The target is the solute-binding protein family 3/N-terminal domain-containing protein from Shewanella.

Target sequence: MSVSITHAEPFYVDAIEYPPYLIQQQTDRGEAFAKLSQAMTSSGFEVTANFLSSARVHKKLVNQDWCASFVPPFETKKNHKLVPLYDDILELKLHRLVQPSQFTGDKIEGKRIAQLRMMQPAGVIKQFSDNGAKLFNVESIQQGTYLLIKKRVDYVYADLHSITYAANQLGFPLEQIQSSTTVFRRFPIGVWINTSCPLSQKILNHLDSKGFKAL

Starting nanobody, numbered sequentially along its chain: EVQLVESGGGLVQPGGSLRLSCAASGFIIEDYNMAWFRQAPGKEREGVSGIQVFNGKTYYADSVKGRFTISSDNAKNTVYLQMNSLRPEDTAVYYCARGFGGLSSELDPDDIDYWGKGTLVTVSS

Here is the predicted structure of the unmutated complex.
């Protein structure tokens, strides 16, 4: 009679392709998943990233059909807890091919903006379309960066780290990409936990014991 | 006006091969992800293969992996599905699809914004 470690409880975390943080076809699934997985060592849980398109994750967030997610919900509710995995804050900006003029990011009317696809535009994405931007749906920042380089879009909506990673993977000089001075959204890099799920408190307690406190 | 026109379907013996083509117009395939789906009689439409055209990354359903190959010819704005070692269970209407690109773990119809008319593949025993 022996206790088998193969009885570890499954812990699924919804994820999207967002290099370098989340990479479906990389063994460690990217920096953010690797950090979460390491923090969950010896927890009695087996952590698995559930990679979905951006639109499908957002649909689950809206429908309250999720337990854990790397993607922030649009409307934070009292039963939603963020556990930061990093000290840094993600800043979402517009990025364009370099031009001599200052890039504030405020003039978007008529501009084509690559952005991660949503079922229906919400938040900042909706503000872009409401202010006359033409949305170009992409499934990854790599795709958006490719389109920018090919001049199929005018801007990419992303954080600087993801744009930097994408440009490097495409062999494109970072000096030819210009980021807006306007920051459109800020949030910590982390995992969101829905406390309506039965195992949420055990997960939150374990993460806290490893120094990853919920906000 | 986006159009996807499939061709190359037909009747083939088990173990045989077919090459499907999907000629695209109204957009540049390199800017999108492209996919093949199939629907057997009485079954739901299922993902077969996909390609992120800009970087060449490909996806295959487990049931076709090693037998089917997706590819593109950007100059002809055309996507291909090479189907080898065909089996009776591969009998279906095959649809070309334009999407924003499924993640590598699955091909989901919710990620498709244009469908072709389909081409019938029959593998008779």
């Amino acid at each position: 009679m022996s206790v088998s470690i193969t009885h570890a409880e499954p812990f699924y975390v919804d994820a999207i392709e967002y290099p370098p943080y989340l990479i479906q076809q990389q063994t460690d699934r990217g920096e953010a998943f690797a950090k979460l997985s390491q923090a969950m060592t010896s927890s009695g849980f087996e952590v698995t990233a559930n990679f979905l398109s951006s639109a499908r994750v957002h649909k689950k967030l809206v429908n309250q059909d999720w337990c854990a997610s790397f993607v922030p919900p649009f409307e934070t509710k009292k039963n939603h807890k963020l556990v930061p995995l990093y000290d840094d804050i993600l800043e979402l900006k517009l990025h364009r091919l370099v031009q001599p003029s200052q890039f504030t990011g405020d003039k978007i009317e008529g501009k084509r903006i690559a952005q991660l696809r949503m079922m229906q535009p919400a938040g900042v994405i909706k503000q872009f379309s409401d202010n006359g931007a033409k949305l170009f749906n992409v499934e990854s920042i790599q795709q958006g960066t490719y389109l920018l380089i090919k001049k199929r879009v005018d801007y990419v909506y992303a954080d600087l780290h993801s744009i930097t990673y994408a440009a490097n993977q495409l062999g494109f000089p970072l000096e030819q990409i210009q980021s807006s001075t306007t920051v459109f959204r800020r949030f910590p890099i982390g995992v969101w936990i829905n406390t309506s799920c039965p195992l949420s408190q055990k997960i939150l307690n374990h993460l806290d014991s490893k120094g990853f406190k919920a906000l | 006006e986006v159009q996807l026109v499939e061709s190359g379907g037909g009747l083939v013996q088990p173990g045989g091969s077919l090459r499907l083509s999907c000629a695209a117009s109204g957009f540049i395939i390199e800017d999108y992800n492209m996919a093949w789906f199939r629907q057997a009689p009485g079954k739901e439409r299922e993902g077969v293969s996909g390609i992120q055209v800009f970087n060449g990354k490909t996806y295959y359903a487990d049931s076709v992996k090693g037998r089917f190959t997706i590819s593109s010819d950007n100059a002809k704005n055309t996507v291909y599905l090479q189907m080898n070692s065909l089996r009776p269970e591969d009998t279906a209407v095959y649809y070309c699809a334009r999407g924003f690109g499924g993640l590598s773990s699955e091909l989901d119809p919710d990620d498709i914004d244009y469908w072709g008319k389909g081409t019938l593949v029959t593998v008779s025993s």

Nothing here is measured in a lab: the structures are computed, and each outcome comes from how the predicting model rates the interface.

## Variant 1: Neighbours in CDR3

We begin with p.Phe100Asp + p.Gly101Ile. The binder's Phe100 rests against target Arg117, Asn137 and Glu139, while Gly101 just brushes that same glutamate.

The pair comes out far behind the starting design in the prediction. The model cannot place the binder with confidence, so we have no new contacts to inspect. A bulky residue replacing glycine may distort the loop, but we cannot separate the two swaps.

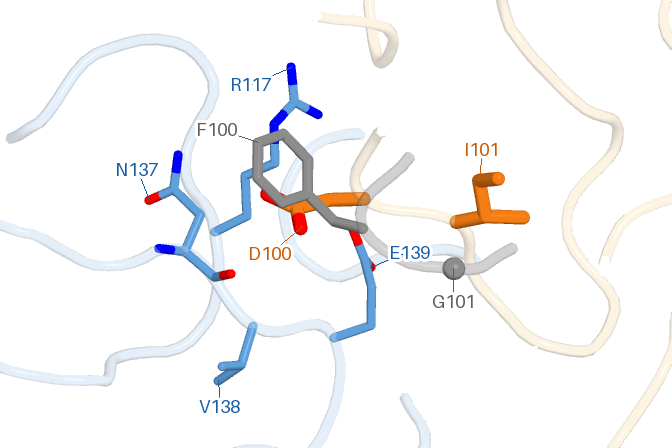
The p.Phe100Asp + p.Gly101Ile swaps near target Arg117, Asn137 and Glu139, with old side chains gray, new ones orange and target residues blue. Here and below, any dashes link polar atoms that lie close in one sampled model; the text follows the consensus of the predictions, so the two can differ.

## Variant 2: Positions 55 and 100

Next, consider p.Asn55Asp + p.Phe100Trp. Binder Asn55, in CDR2, has no steady partner, and Phe100, as we saw, lies against target Arg117, Asn137 and Glu139.

This variant is predicted to stabilize the complex, and it becomes the incumbent, the design we build on. Trp100 keeps the same partners and Asp55 still has none. Elsewhere, binder Phe54 now reaches target Leu170, and binder Asp111 settles against target Arg56. The gain may reflect a small reseating of the binder, though neither swap can claim it alone.

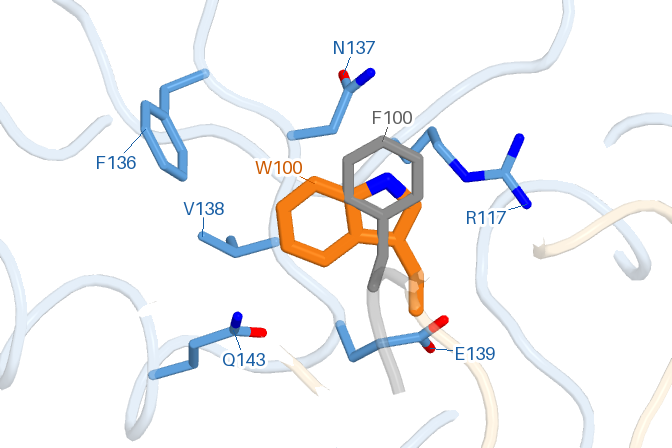
The p.Phe100Trp swap beside target Arg117, Asn137 and Glu139.

## Variant 3: Three acidic residues

Now take p.Glu30Val + p.Asp110Ser + p.Asp111Pro. Binder Glu30 grazes target Tyr146, and Asp110 forms a salt bridge with target Lys59. Binder Asp111 hydrogen-bonds to the target's Ser53, leans on its Arg56 and pairs with its Arg117.

The prediction puts this far behind the incumbent, with no reliable placement. Removing two acids from a positively charged patch is a plausible cause, and proline may also constrain the loop awkwardly.

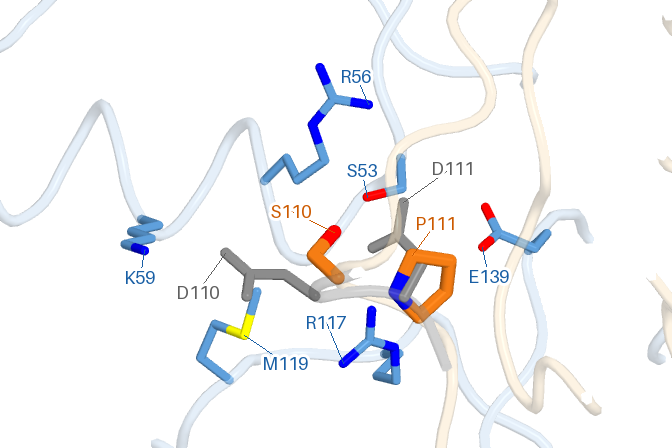
The p.Asp110Ser + p.Asp111Pro swaps laid onto the incumbent's pose, near target Ser53, Arg56, Lys59 and Arg117.

## Variant 4: Positions 33, 100 and 108

Here we have p.Asn33Asp + p.Trp100Leu + p.Asp108Ala. Binder Asn33 lightly touches target Glu139 and Gln143, Trp100 covers target Arg117, Asn137 and Glu139, and Asp108 is salt-bridged to target Arg56.

Together, these swaps are predicted to destabilize the complex severely. No trustworthy pose emerges. We might suspect repulsion between the new Asp33 and target Glu139, or lost contact where alanine faces the arginine, but both are guesses.

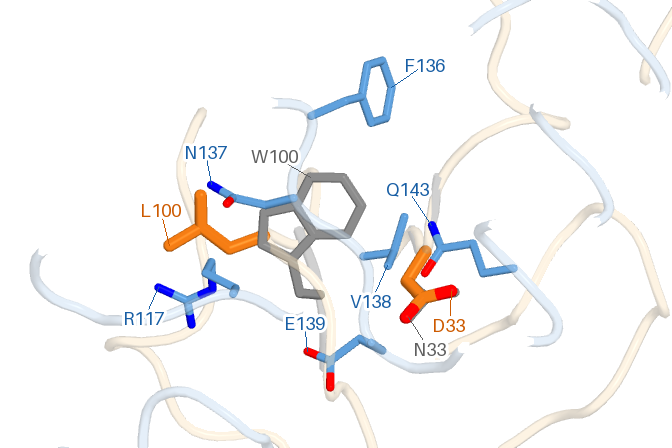
The p.Asn33Asp + p.Trp100Leu swaps overlaid on the incumbent's pose, with target Arg117, Glu139 and Gln143.

## Variant 5: Positions 28, 100 and 108

Compare that with p.Ile28Asn + p.Trp100Leu + p.Asp108Glu. Binder Ile28 skims target Arg152. Trp100 again starts against target Arg117, Asn137 and Glu139, and Asp108 pairs with target Arg56.

This one comes out behind in the prediction. Asn28 remains marginal. Leu100 contacts target Arg117 and bonds to it through the backbone, but loses the other two partners. Glu108 touches target Arg56 without a salt bridge. Nearby, binder Asp110 loses its bridge to target Lys59 and Asp111 its bond to target Ser53, suggesting that this stretch of CDR3 sits less well.

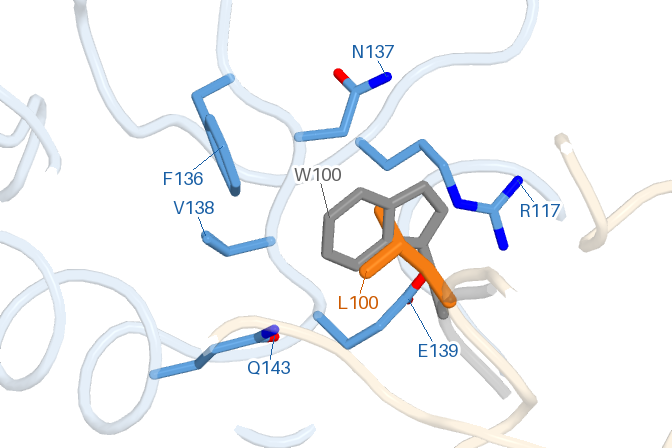
The p.Trp100Leu swap among target Arg117, Asn137 and Glu139.

## Variant 6: A ring and a charge

What about p.Phe54Ile + p.Asp108Asn? The binder's Phe54 nestles among target Gln142, Gln143, Tyr146 and Leu170, all on helices. Binder Asp108 makes its salt bridge with target Arg56.

The variant falls far behind in the prediction, and its position on the target is uncertain. Isoleucine may be unable to cover the surface that a flat aromatic ring does, although the second swap keeps us from proving that.

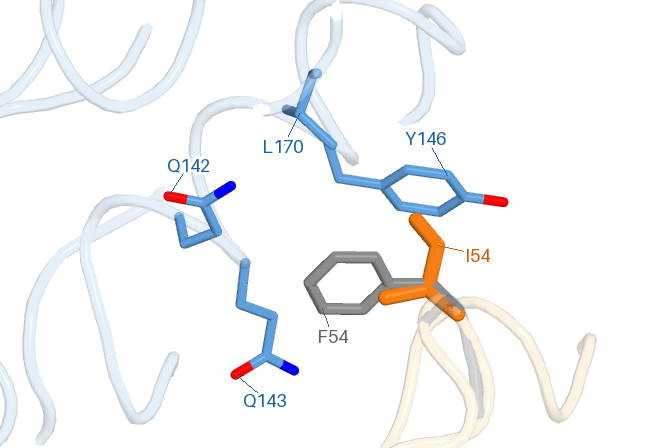
The p.Phe54Ile swap placed on the incumbent's pose, with target Gln142, Gln143, Tyr146 and Leu170.

## Variant 7: Moving a branch

With p.Leu103Ile, we change only the branching of a CDR3 side chain that makes glancing contact with target Gln24.

The swap is predicted to destabilize the complex. Ile103 touches the glutamine just as lightly, while binder Asp111 stops resting against target Arg56. The local contacts don't explain the result; branching closer to the backbone may alter the loop's shape.

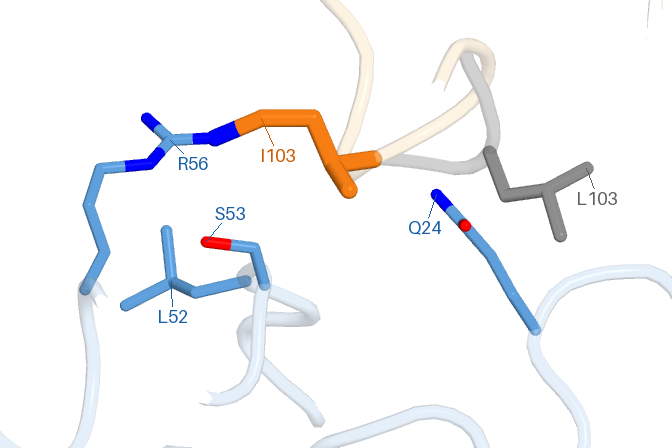
The p.Leu103Ile swap with target Gln24, Leu52, Ser53 and Arg56.

## Variant 8: One swap in each loop

We turn to p.Tyr32Asp + p.Phe54Ile + p.Asp111Glu. Binder Tyr32 lies against target Phe136, and Phe54 occupies the helical patch around target Tyr146. Binder Asp111 engages target Ser53, Arg56 and Arg117.

A large destabilization of the complex is predicted, and the model finds no convincing arrangement. Two aromatic contacts and a polar network are disturbed at once, so any of them could be responsible.

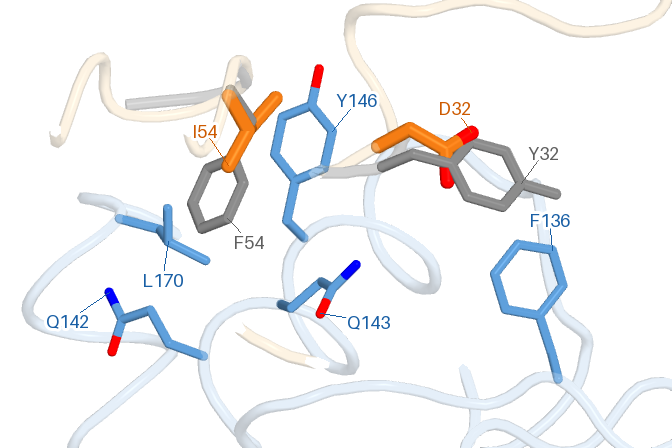
The p.Tyr32Asp + p.Phe54Ile swaps laid onto the incumbent's pose, near target Phe136, Gln143, Tyr146 and Leu170.

## Variant 9: Along CDR3

Our next variant is p.Glu106Asp + p.Asp108Asn + p.Asp110Glu. Binder Glu106 hardly reaches target Arg56, Asp108 forms a salt bridge with that arginine, and Asp110 forms one with target Lys59.

This combination comes out ahead in the prediction, and all three swaps join the incumbent. Asp106 takes over the bridge to target Arg56, while Asn108 stays against it. The longer Glu110 keeps target Lys59 and adds contact with target Arg56 and Met119. Binder Tyr59 also meets target Gln25. The loop seems to enclose the arginine more fully, despite carrying less negative charge.

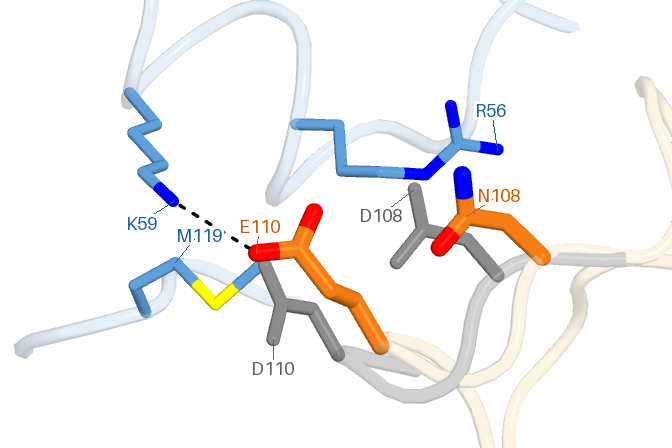
The p.Asp108Asn + p.Asp110Glu swaps facing target Arg56, Lys59 and Met119.

## Variant 10: Positions 30, 33 and 108

From there we try p.Glu30Gly + p.Asn33Ile + p.Asn108Gln. Binder Glu30 now lies against target Tyr146 and hydrogen-bonds to it. Asn33 grazes target Gln143, and Asn108 rests on target Arg56.

The swaps are predicted to destabilize the complex greatly. Gly30 scarcely touches the tyrosine, Ile33 meets target Glu139, and Gln108 stays on the arginine. Binder Trp100 trades contact with target Phe136 for Val138, and binder Tyr59 leaves target Gln25. Losing the tyrosine bond and setting a greasy group beside an acid could both contribute.

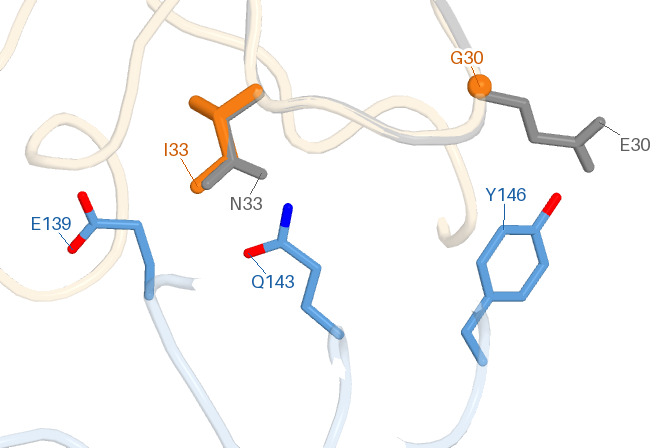
The p.Glu30Gly + p.Asn33Ile swaps with target Glu139, Gln143 and Tyr146.

## Variant 11: Position 100 alone

Now for a single swap, p.Trp100Asp. The binder's large indole ring spans target Arg117, Phe136, Asn137 and Glu139.

Aspartate is predicted to stabilize the complex, and we carry it forward. Asp100 forms a salt bridge and a backbone hydrogen bond with target Arg117, plus a hydrogen bond to target Asn137. Binder Gly101 gains a backbone-to-backbone bond with target Glu139, and Ser104 meets target Leu52, although Tyr59 loses target Gln25. Well-placed polar bonds apparently outweigh the ring's broad contact.

Remember that Asp100 also appears in variant 1. That casts suspicion on Ile101 there, though the surrounding sequence differs too.

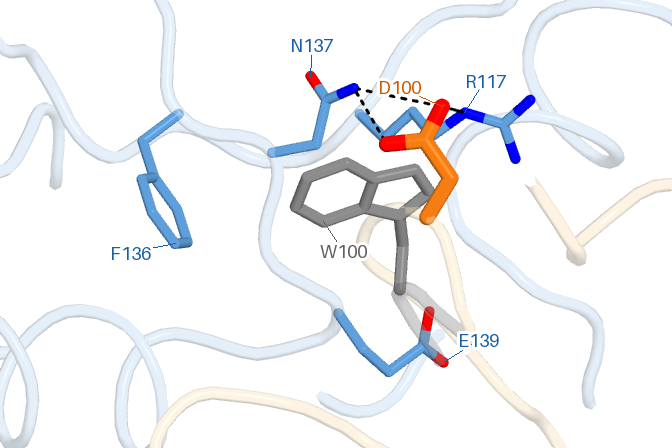
The p.Trp100Asp swap beside target Arg117, Phe136, Asn137 and Glu139.

## Variant 12: Two charged positions

Consider p.Lys57Asn + p.Asp111Glu. In CDR2, binder Lys57 pairs with target Glu17 and lies along target Gln25. Binder Asp111 bonds to target Ser53 and bridges target Arg56 and Arg117.

In the prediction, the variant trails the incumbent. Asn57 has no lasting contact. Glu111 keeps only Arg117 of its target partners and approaches the like charge of target Glu139. Hydrogen bonds shift elsewhere, with binder Asn33 and Gly102 gaining some while Asp31 and Gly101 lose theirs. The lost salt bridges and the repulsion probably outweigh those gains.

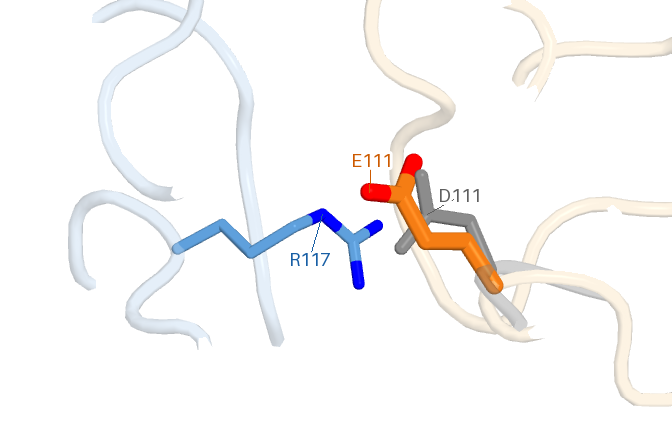
The p.Asp111Glu swap near target Arg117, with the old binder laid onto the new pose.

## Variant 13: Positions 102 and 111

Next comes p.Gly102Thr + p.Asp111Glu. Binder Gly102 brushes target Val138 and Glu139, while Asp111 ties together target Ser53, Arg56 and Arg117.

This pair lands far behind in the prediction, without a dependable pose. Threonine may crowd the target strand or restrict the loop, compounding a possibly poor fit for the longer acid.

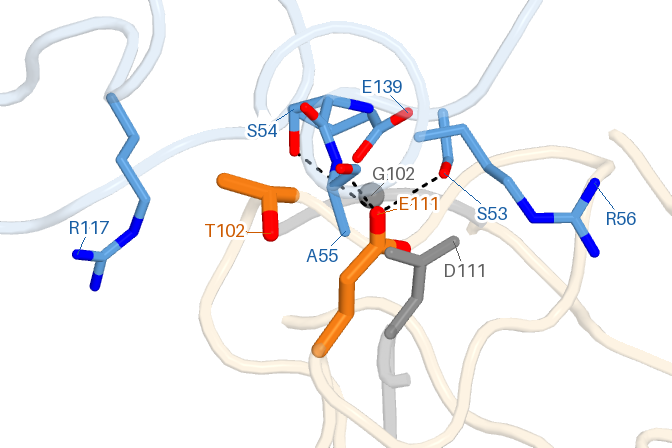
The p.Gly102Thr + p.Asp111Glu swaps with target Ser53, Arg56, Arg117 and Glu139.

## Variant 14: Position 28 alone

Over in CDR1, p.Ile28Thr replaces a hydrophobic residue that only skims target Arg152.

The variant comes out about level in the prediction, so the incumbent keeps Ile28. Threonine makes the same faint contact, which suggests that neither side chain contributes much to the interface.

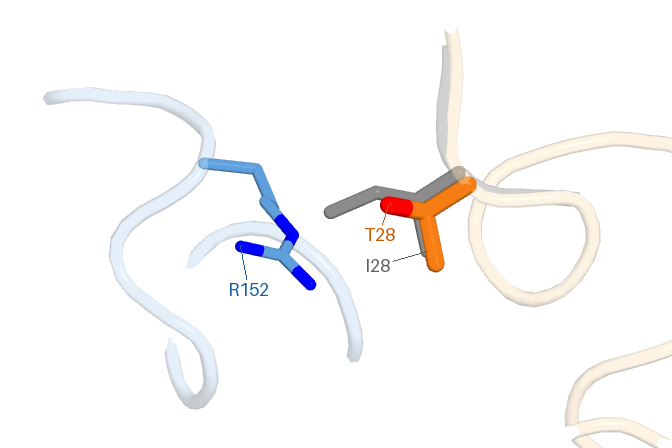
The p.Ile28Thr swap next to target Arg152.

## Variant 15: Positions 100, 110 and 111

Let's look at p.Asp100Glu + p.Glu110Asp + p.Asp111Ser. Binder Asp100 bonds to target Arg117 and Asn137; Glu110 reaches target Arg56, Lys59 and Met119; and Asp111 holds target Ser53 and both of those arginines.

The trio is predicted to destabilize the complex sharply. Glu100 merely touches target Arg117, Asp110 retains only target Met119, and Ser111 has no steady partner. Binder Gly101 also loses its backbone bond. The salt bridges at all three positions are gone, even where the charge is kept, so reach appears to matter alongside charge.

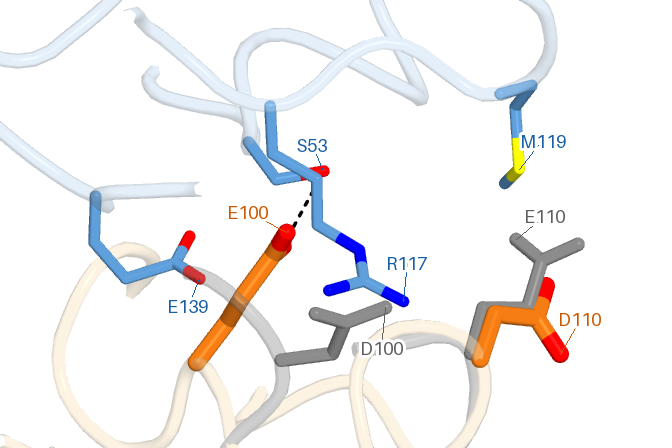
The p.Asp100Glu + p.Glu110Asp swaps near target Arg117 and Met119, with the old binder laid onto the new pose.

## Variant 16: Positions 28, 53 and 110

Here the swaps are p.Ile28Thr + p.Val53Ile + p.Glu110Asp. Binder Ile28 grazes target Arg152, and binder Val53 has no consistent target contact. Glu110 bridges to target Lys59 while lying against target Arg56 and Met119.

The prediction places this variant behind the incumbent. Contacts at binder positions 28 and 53 are unchanged. Asp110 keeps the lysine bridge and gains a backbone bond to target Arg117, but gives up its other two contacts. The shorter acid is a reasonable suspect, though Ile53 could act indirectly.

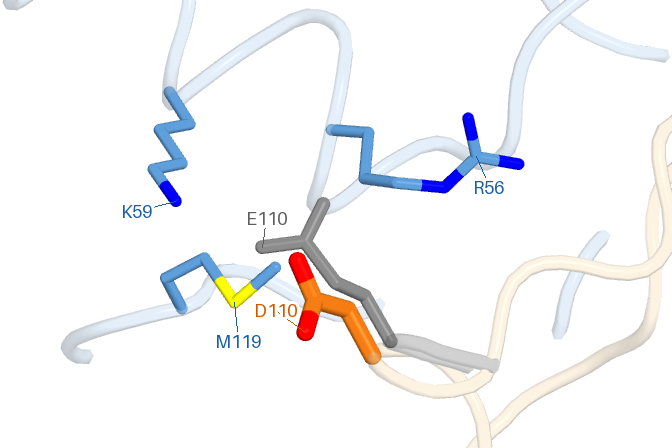
The p.Glu110Asp swap with target Arg56, Lys59 and Met119.

## Variant 17: Position 101 alone

With p.Gly101Thr, we add a side chain where the binder's backbone hydrogen-bonds to the backbone of target Glu139.

Threonine comes out far behind in the prediction. It bonds to the backbone of target Asn137 and Val138, and through its own backbone to target Gln143. Yet the original bond disappears, as does the salt bridge from binder Asp100 to target Arg117. Glycine probably allows a loop shape that larger residues disrupt, which also fits variant 1.

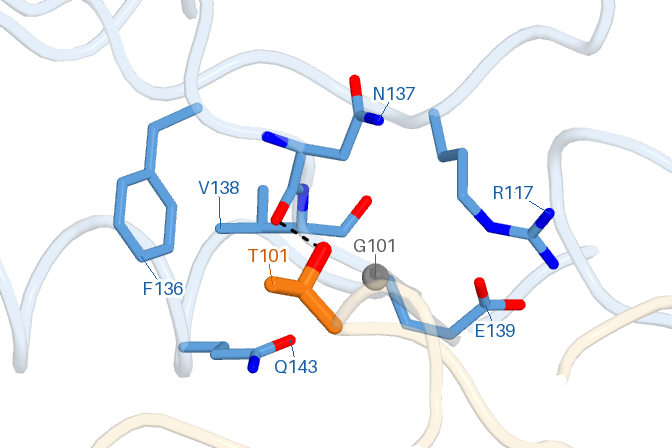
The p.Gly101Thr swap among target Arg117, Asn137, Val138, Glu139 and Gln143.

## What this target wants

Our best design is variant 11, which comes out far ahead of the start in the prediction and has a confidently modelled interface. It carries p.Asn55Asp + p.Phe100Asp + p.Glu106Asp + p.Asp108Asn + p.Asp110Glu.

Final sequence: EVQLVESGGGLVQPGGSLRLSCAASGFIIEDYNMAWFRQAPGKEREGVSGIQVFDGKTYYADSVKGRFTISSDNAKNTVYLQMNSLRPEDTAVYYCARGDGGLSSDLNPEDIDYWGKGTLVTVSS

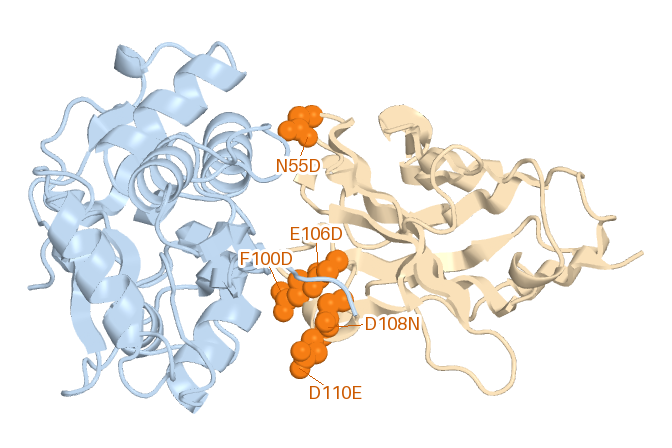
The whole final complex, with the target pale blue, the binder pale orange and side chains that differ from the start as orange spheres.

So what do the predictions favor? First, they favor CDR3 acids whose lengths suit the target's basic patch: Asp100 for target Arg117, Asp106 for target Arg56, the longer Glu110 for target Lys59, and Asp111 for both arginines and target Ser53. In that setting, binder position 108 can be a neutral asparagine.

Second, they favor keeping the binder's aromatic contacts, with Tyr32 on target Phe136 and Phe54 on the helices around target Tyr146. Polar pairs complete the interface: binder Glu30 with target Tyr146, Asp31 with target Arg152, and Lys57 with target Glu17.

Finally, they argue against adding bulk at binder Gly101 and perhaps Gly102, replacing Leu103 with isoleucine, and lengthening or neutralizing Asp111. Single swaps support the preferences at positions 100, 101 and 103. The rest come from combined swaps or modelled contacts, so we should hold them more loosely.